Target, a DUF4145 domain-containing protein from Gammaproteobacteria: MNDIAYEQFINVEAEKLIEIFVGDVDQLVQILKAHLYTENFLEKIILATLIRGDKLIEKGNFSYHHKLLICESVDALPDTLVSSLRNLNKLRNKFAHQMDMQISEADVTKVGSPLGNEYTKLKKGKEGRVGYLYSTLLVTICSKLAKIAYHIEHENA

Starting binder, a 66-residue minibinder: MSEEKKLEKFDILTDLIKEAFKMIDEAGDPGINGTPEEKKKLKKFREKLKEKLKEKLKKKIKEVDE

Predicted starting complex, target first:
Amino acid sequence: MNDIAYEQFINVEAEKLIEIFVGDVDQLVQILKAHLYTENFLEKIILATLIRGDKLIEKGNFSYHHKLLICESVDALPDTLVSSLRNLNKLRNKFAHQMDMQISEADVTKVGSPLGNEYTKLKKGKEGRVGYLYSTLLVTICSKLAKIAYHIEHENA
Amino acid sequence: MSEEKKLEKFDILTDLIKEAFKMIDEAGDPGINGTPEEKKKLKKFREKLKEKLKEKLKKKIKEVDE
Repeated sequence: MNDIAYEQFINVEAEKLIEIFVGDVDQLVQILKAHLYTENFLEKIILATLIRGDKLIEKGNFSYHHKLLICESVDALPDTLVSSLRNLNKLRNKFAHQMDMQISEADVTKVGSPLGNEYTKLKKGKEGRVGYLYSTLLVTICSKLAKIAYHIEHENA
Repeated sequence: MSEEKKLEKFDILTDLIKEAFKMIDEAGDPGINGTPEEKKKLKKFREKLKEKLKEKLKKKIKEVDE
């Protein structure tokens, strides 16, 4: 039963990530969907770590920013990932207000640099290839958060 | 399934998606010129790549379970 549930989890997440990043979507759609993807896992962490986290999610009308602060306050996430997610939220908000905006390498670095050496490794071979770097960084952030949320849900059960 | 095998399968997914990004970059960098036909061909390429990724993922996960 647990192996069936985990395979279903992998298949579902595979479909989501492939559709977000490999499908025919532009950079705005990618960041909007990556932002929503990460927000859903922030919510799952809140539900798994707080006794009445369901009440916070149902009634609180919290923004991404507030959900991230809650996850930070329960020490659920590495500080480097929290900083990257905070900058992802800022970039998504900027992009949503400037729909003709093109993502620059500097924009990507603001989101990725808090990851330190991991981001440096991600950049290797992608200098000047902003779209390639952008998609690689976003899927890395999504994957890190999904893995953390999965562990939290199964440790607290 | 052990926690190590579960984490390994998630990493396989991530690696396959990153491999796909390299292929998309190679197809898109010099050849995107904006004609409707070329945009349609790129869209078809991405759709075929999605199906290949799903097949590769199933194969590699089976190898880990072995």

The site is mostly helical. Target Ile10, Ala14, Leu17, Ile18, Phe21, Val22 and Val139 form a nonpolar surface, bordered by charged residues such as Glu15, Glu19, Arg129 and Lys147. The binder lays two helices across it.

All structures and changes in binding described here come from computation, and none has been measured. Each design makes one mutation in the parent sequence, the best binder so far, and a mutation is carried forward only where stated.

What happens on changing glutamate 3 to arginine? This residue, early in the binder's first helix, only grazes target His151.

Prediction: Computed binding is unchanged. Arg3 rests against target His151, but this contact is probably too peripheral to matter.

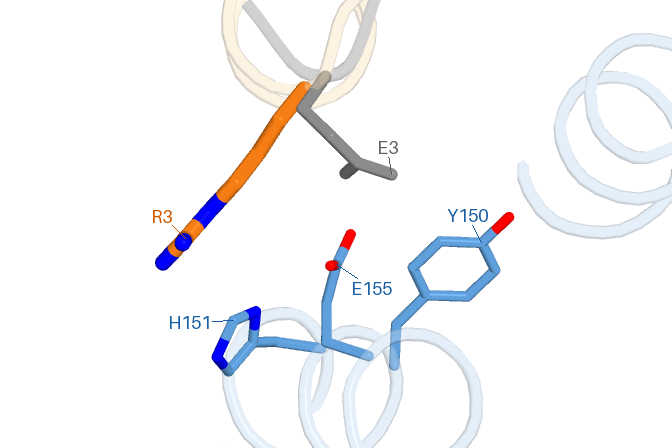
Glutamate 3 to arginine, with the old side chain gray, the new one orange, and target Tyr150, His151 and Glu155 blue. In every panel, a dashed line is a polar contact in that particular model; the text follows the consensus of the predictions, so the two can differ.

Binder Asp11, in the first helix, forms a salt bridge with target Lys147. What follows from mutating aspartate 11 to tyrosine?

Prediction: The mutation is predicted to destabilize the complex. Tyr11 hydrogen bonds to the lysine, but the charge pairing is gone, as is the hydrogen bond from binder Thr14 to target Ser143. The bulky ring may disturb its neighbors.

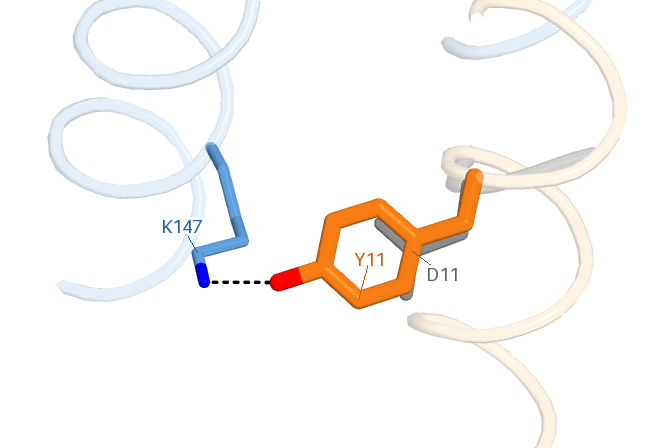
Aspartate 11 to tyrosine, beside target Lys147.

How does the design fare on changing isoleucine 24 to tryptophan, late in the first helix, where the side chain brushes target Val22?

Prediction: Modelled binding is reduced. The binder cannot be placed reliably, so its contacts are unknown. There may be too little room for an indole ring.

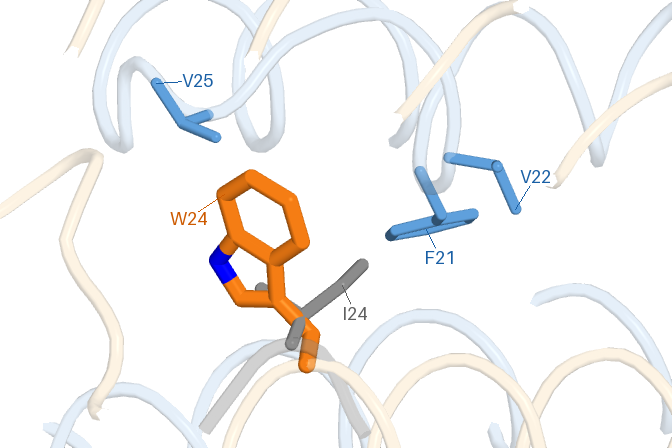
Isoleucine 24 to tryptophan, with target Phe21, Val22 and Val25.

At the end of the second helix, binder Asp65 sits near the like charge of target Glu7. What is the effect of aspartate 65 to asparagine?

Prediction: The complex is expected to be about as stable as before. The neutral amide removes the repulsion and hardly meets the glutamate. Water may already screen these charges at the helix end.

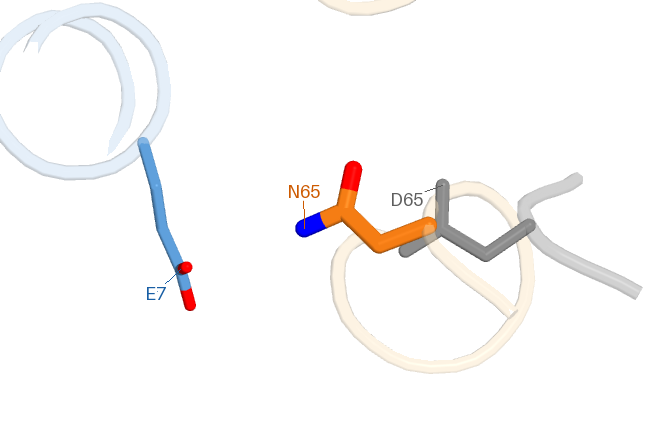
Aspartate 65 to asparagine, near target Glu7.

Binder Arg46, in the second helix, hydrogen bonds to the backbone of target Val22 and Gly23 and lies against target Asp24. What does arginine 46 to tyrosine do?

Prediction: No clear change in binding is predicted. Tyr46 gives up those bonds and leans on target Val25, while binder Phe10 and Thr14 gain packing. The gains may offset the losses.

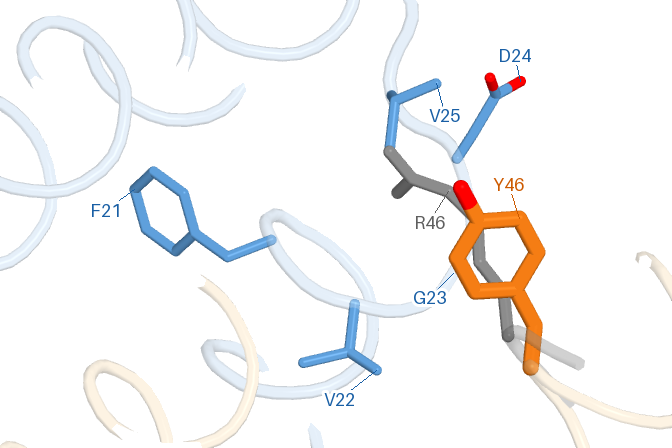
Arginine 46 to tyrosine, with target Phe21 through Val25.

The binder's Phe21, in the first helix, nestles among target Phe21, Tyr132, Ser135, Thr136 and Val139. What comes of changing phenylalanine 21 to tyrosine?

Prediction: Computed binding stays level. Tyr21 gains a hydrogen bond to target Ser135 but loses contact with target Thr136 and Val139. The bond may only repay the lost packing and the cost of taking a hydroxyl out of water.

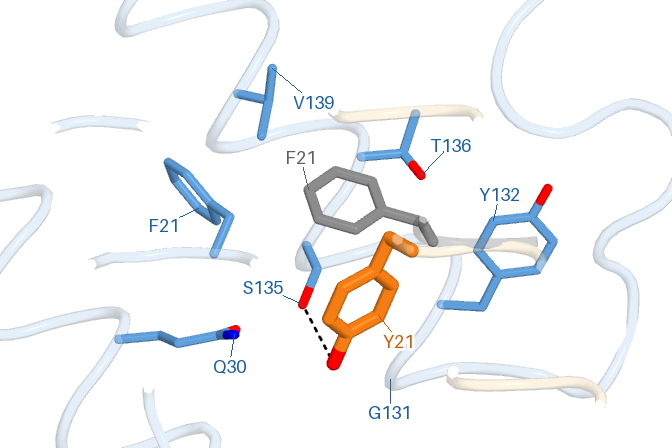
Phenylalanine 21 to tyrosine, among target Phe21, Tyr132, Ser135, Thr136 and Val139.

In the second helix, binder Leu49 presses against target Val22. What results from mutating leucine 49 to lysine?

Prediction: This is predicted to destabilize the complex greatly, and no dependable binding arrangement emerges. A likely cause is that a charged side chain now faces a nonpolar one, with nothing to compensate for its burial.

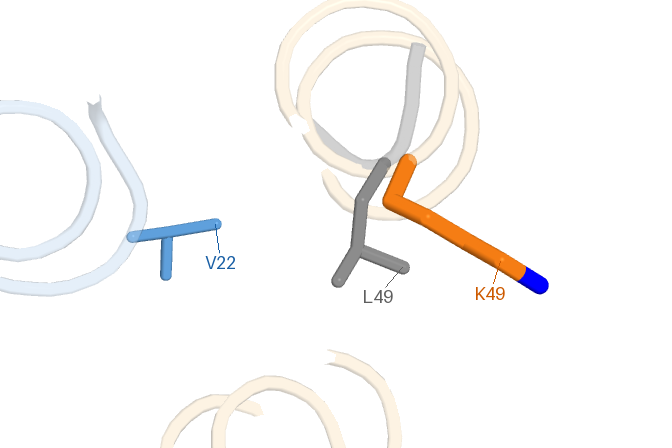
Leucine 49 to lysine, beside target Val22.

Binder Lys22, in the first helix, lies along target Tyr132. How does lysine 22 to phenylalanine affect the complex?

Prediction: Expected binding is reduced. Phe22 only skims target Lys126, Arg129 and Tyr132. The rigid ring apparently cannot settle against the tyrosine as an aliphatic chain can.

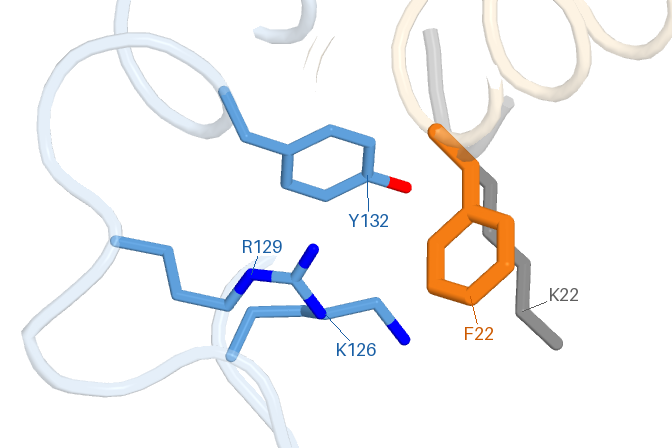
Lysine 22 to phenylalanine, with target Lys126, Arg129 and Tyr132.

What about leucine 57 to alanine, at a second-helix position in light contact with target Ala14?

Prediction: Stability is predicted to stay about the same. Ala57 makes no lasting contact with the target, which suggests that the leucine contributes little.

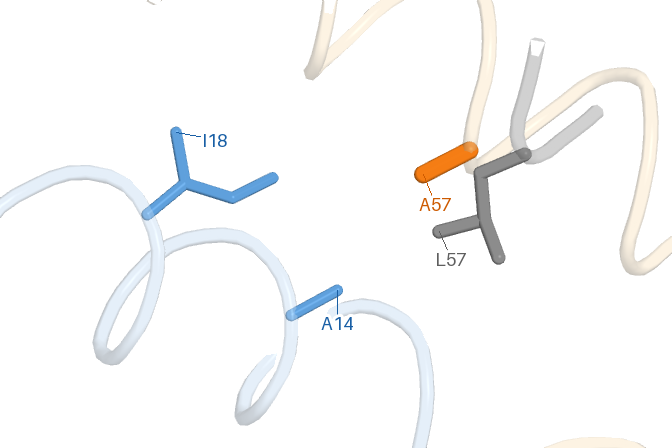
Leucine 57 to alanine, near target Ala14 and Ile18.

The parent sequence still has Arg46, bonded to the backbone of target Val22 and Gly23. What happens with arginine 46 to phenylalanine?

Prediction: Modelled binding is sharply reduced, and the binder's position becomes uncertain. Losing the arginine's bonds cannot be the whole reason, since tyrosine loses them too. The position may need a polar tip, though no contact confirms this.

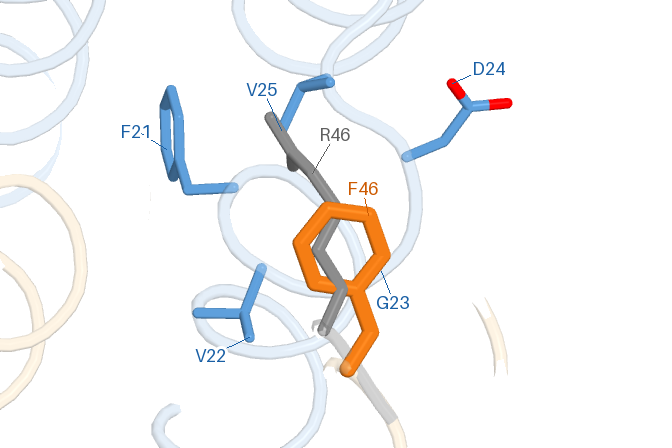
Arginine 46 to phenylalanine, with target Phe21 through Val25.

Binder Phe21 spans target Phe21, Tyr132, Ser135, Thr136 and Val139. What is the effect of phenylalanine 21 to leucine?

Prediction: The mutation is predicted to stabilize the complex greatly, and it enters the parent sequence. Leu21 keeps contact with target Phe21, Tyr132 and Ser135. Binder Phe10 now reaches target Glu13 and Leu17, and binder Leu13 reaches target Ile18, but the tyrosine design makes those same gains without benefit. Leucine may simply fit this space with less strain than either ring.

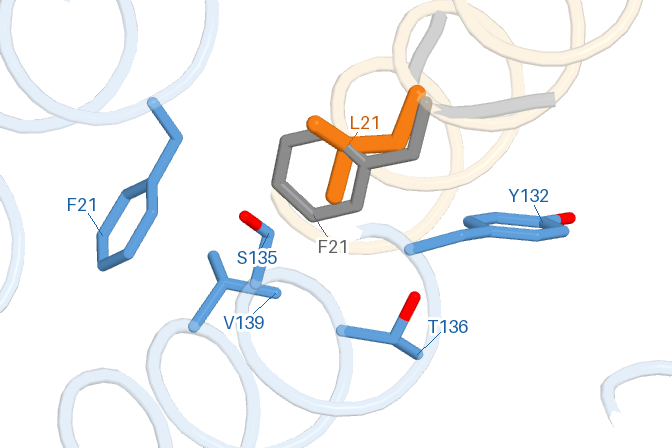
Phenylalanine 21 to leucine, among target Phe21, Tyr132, Ser135, Thr136 and Val139.

Late in the second helix, binder Ile61 just reaches target Glu7 and Ile10. What follows from isoleucine 61 to tryptophan?

Prediction: Computed binding is improved, and Trp61 joins Leu21 in the parent sequence. The indole lies across target Ile10, Asn11 and Ala14, probably covering surface that a smaller side chain leaves exposed.

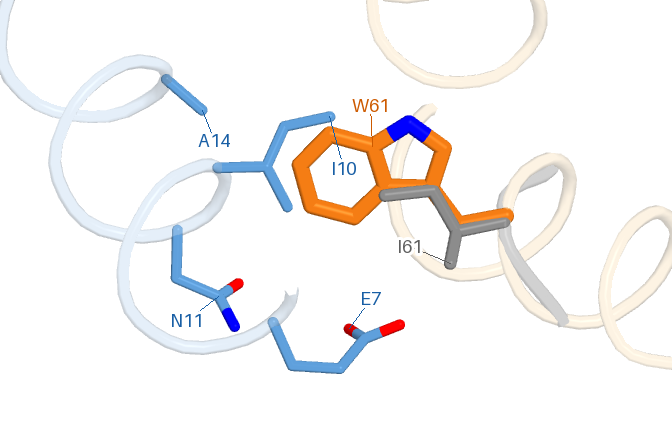
Isoleucine 61 to tryptophan, with target Glu7, Ile10, Asn11 and Ala14.

Binder Asp11 still pairs with target Lys147. How does the design fare on changing aspartate 11 to asparagine?

Prediction: Binding is predicted to be unchanged. Asn11 replaces the salt bridge with a hydrogen bond to the same lysine. The charge thus seems dispensable, and tyrosine's penalty here more likely reflects its size.

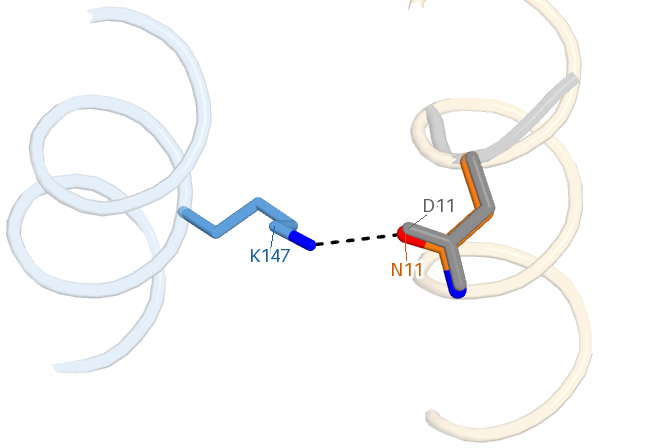
Aspartate 11 to asparagine, beside target Lys147.

In the first helix, binder Phe10 contacts target Phe9, Ile10, Glu13, Leu17, Ser143, Ala146 and Lys147. What does phenylalanine 10 to serine do?

Prediction: A large destabilization of the complex is predicted. The binder shifts on the target, and Ser10 makes only glancing contact with target Tyr6, Ile10 and Lys147. The ring probably serves as an anchor, filling a pocket that a small polar group cannot.

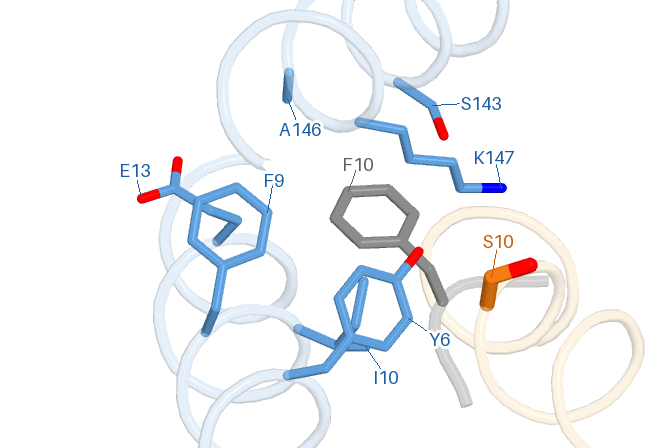
Phenylalanine 10 to serine, with target Tyr6, Phe9, Ile10, Glu13, Ser143, Ala146 and Lys147.

In the current parent, the binder's loop residue Ile32 makes a backbone hydrogen bond with target Gln27 and also touches target Leu28, Ile103, Gly131 and Tyr134. What comes of isoleucine 32 to serine?

Prediction: Modelled binding holds steady, although Ser32 has no persistent target contact. Several of the isoleucine's contacts also vanish when distant positions change, so the loop is probably only loosely placed.

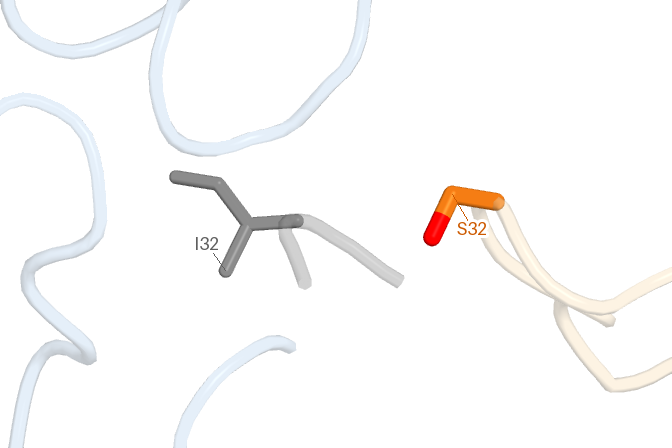
Isoleucine 32 to serine, with the old binder overlaid on the new pose and no target residue near enough to draw.

Binder Lys22 still rests on target Tyr132. What results from mutating lysine 22 to leucine?

Prediction: The mutation is predicted neither to stabilize nor to destabilize the complex. Leu22 keeps the contact with the tyrosine, suggesting that lysine contributes through its hydrocarbon stem more than its charge.

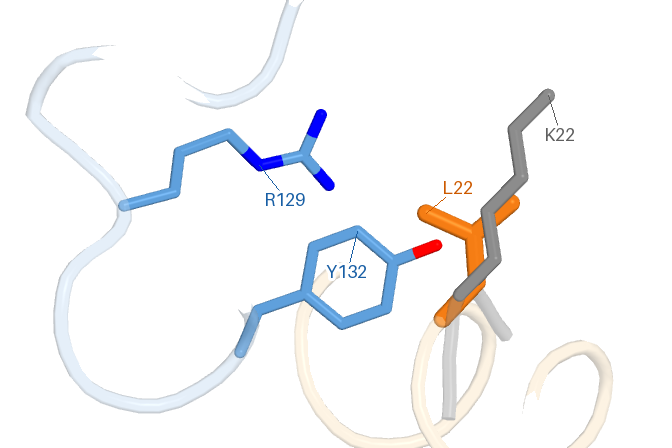
Lysine 22 to leucine, with target Arg129 and Tyr132.

What happens on changing leucine 42 to histidine, at a second-helix position with no consistent target contact?

Prediction: This is predicted to stabilize the complex, so His42 is carried forward. It only brushes target Asp24, while binder Lys50 gains contact with target Val22 and Gly23. A polar residue may suit the neighborhood of the aspartate, but the contacts do not clearly explain the gain.

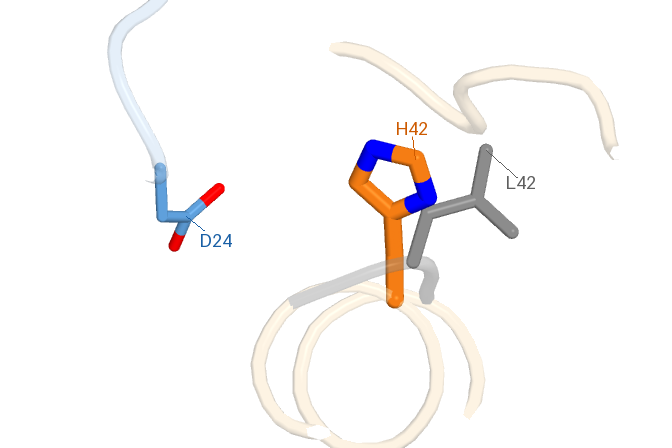
Leucine 42 to histidine, near target Asp24.

Binder Leu7, in the first helix, lightly touches target Tyr6 and Lys147. What is the effect of leucine 7 to alanine?

Prediction: Expected binding is unchanged. Ala7 still grazes the tyrosine, and the leucine's extra atoms seem to add little.

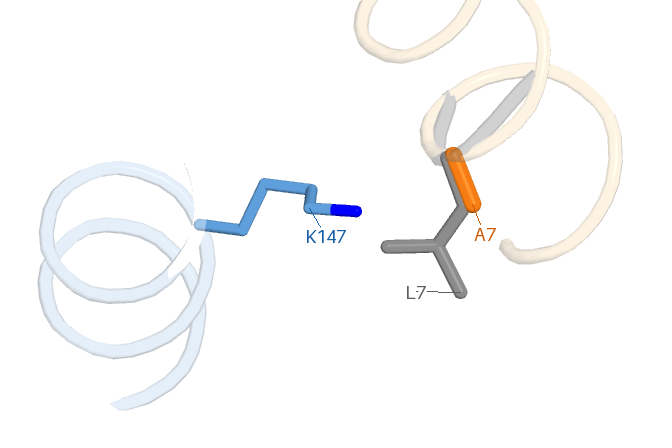
Leucine 7 to alanine, near target Lys147.

Binder Trp61 now covers target Ile10 and Ala14. What follows from tryptophan 61 to serine?

Prediction: Computed binding is reduced. Ser61 has no sustained contact with the target, which supports the idea that tryptophan helps through its broad nonpolar face.

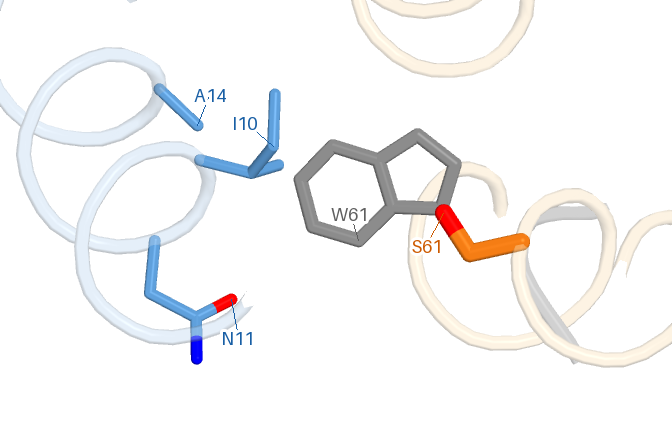
Tryptophan 61 to serine, with target Ile10, Asn11 and Ala14.

The best design combines phenylalanine 21 to leucine, isoleucine 61 to tryptophan and leucine 42 to histidine. Its predicted binding is greatly improved over the start, and its interface is modelled with confidence.

Its sequence: MSEEKKLEKFDILTDLIKEALKMIDEAGDPGINGTPEEKKKHKKFREKLKEKLKEKLKKKWKEVDE

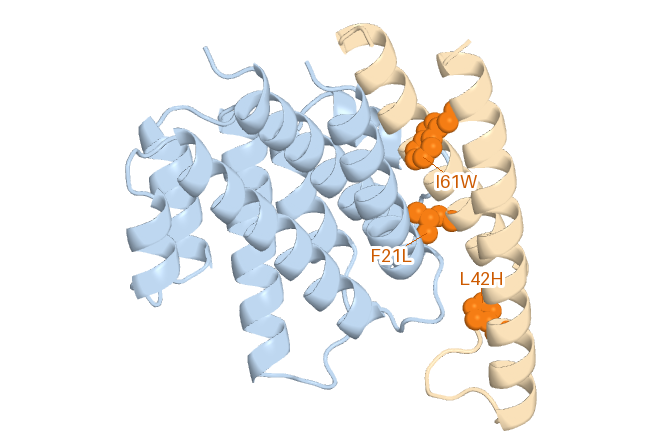
The whole complex, with the target pale blue, the binder pale orange, and binder Leu21, His42 and Trp61 as orange spheres.

The predictions favor a binder that covers this target's nonpolar surface with side chains sized to each spot. Binder position 10 favors a ring such as phenylalanine, set between target Ile10 and Ala146. Position 21 prefers leucine to phenylalanine or tyrosine beside target Phe21 and Tyr132, and position 61 prefers tryptophan over target Ile10 and Ala14. Aliphatic residues at binder positions 24 and 49 suit target Val22.

Around that core, the predictions favor histidine at binder position 42, arginine or tyrosine at 46, a small hydrogen-bonding residue at 11, and lysine or leucine at 22. The mutations tried at 3, 7, 32, 57 and 65 make little predicted difference. The choices to avoid are serine at 10 or 61, lysine at 49, and rings in spots that do not appear to accept them: tyrosine at 11, phenylalanine at 22 or 46, and tryptophan at 24.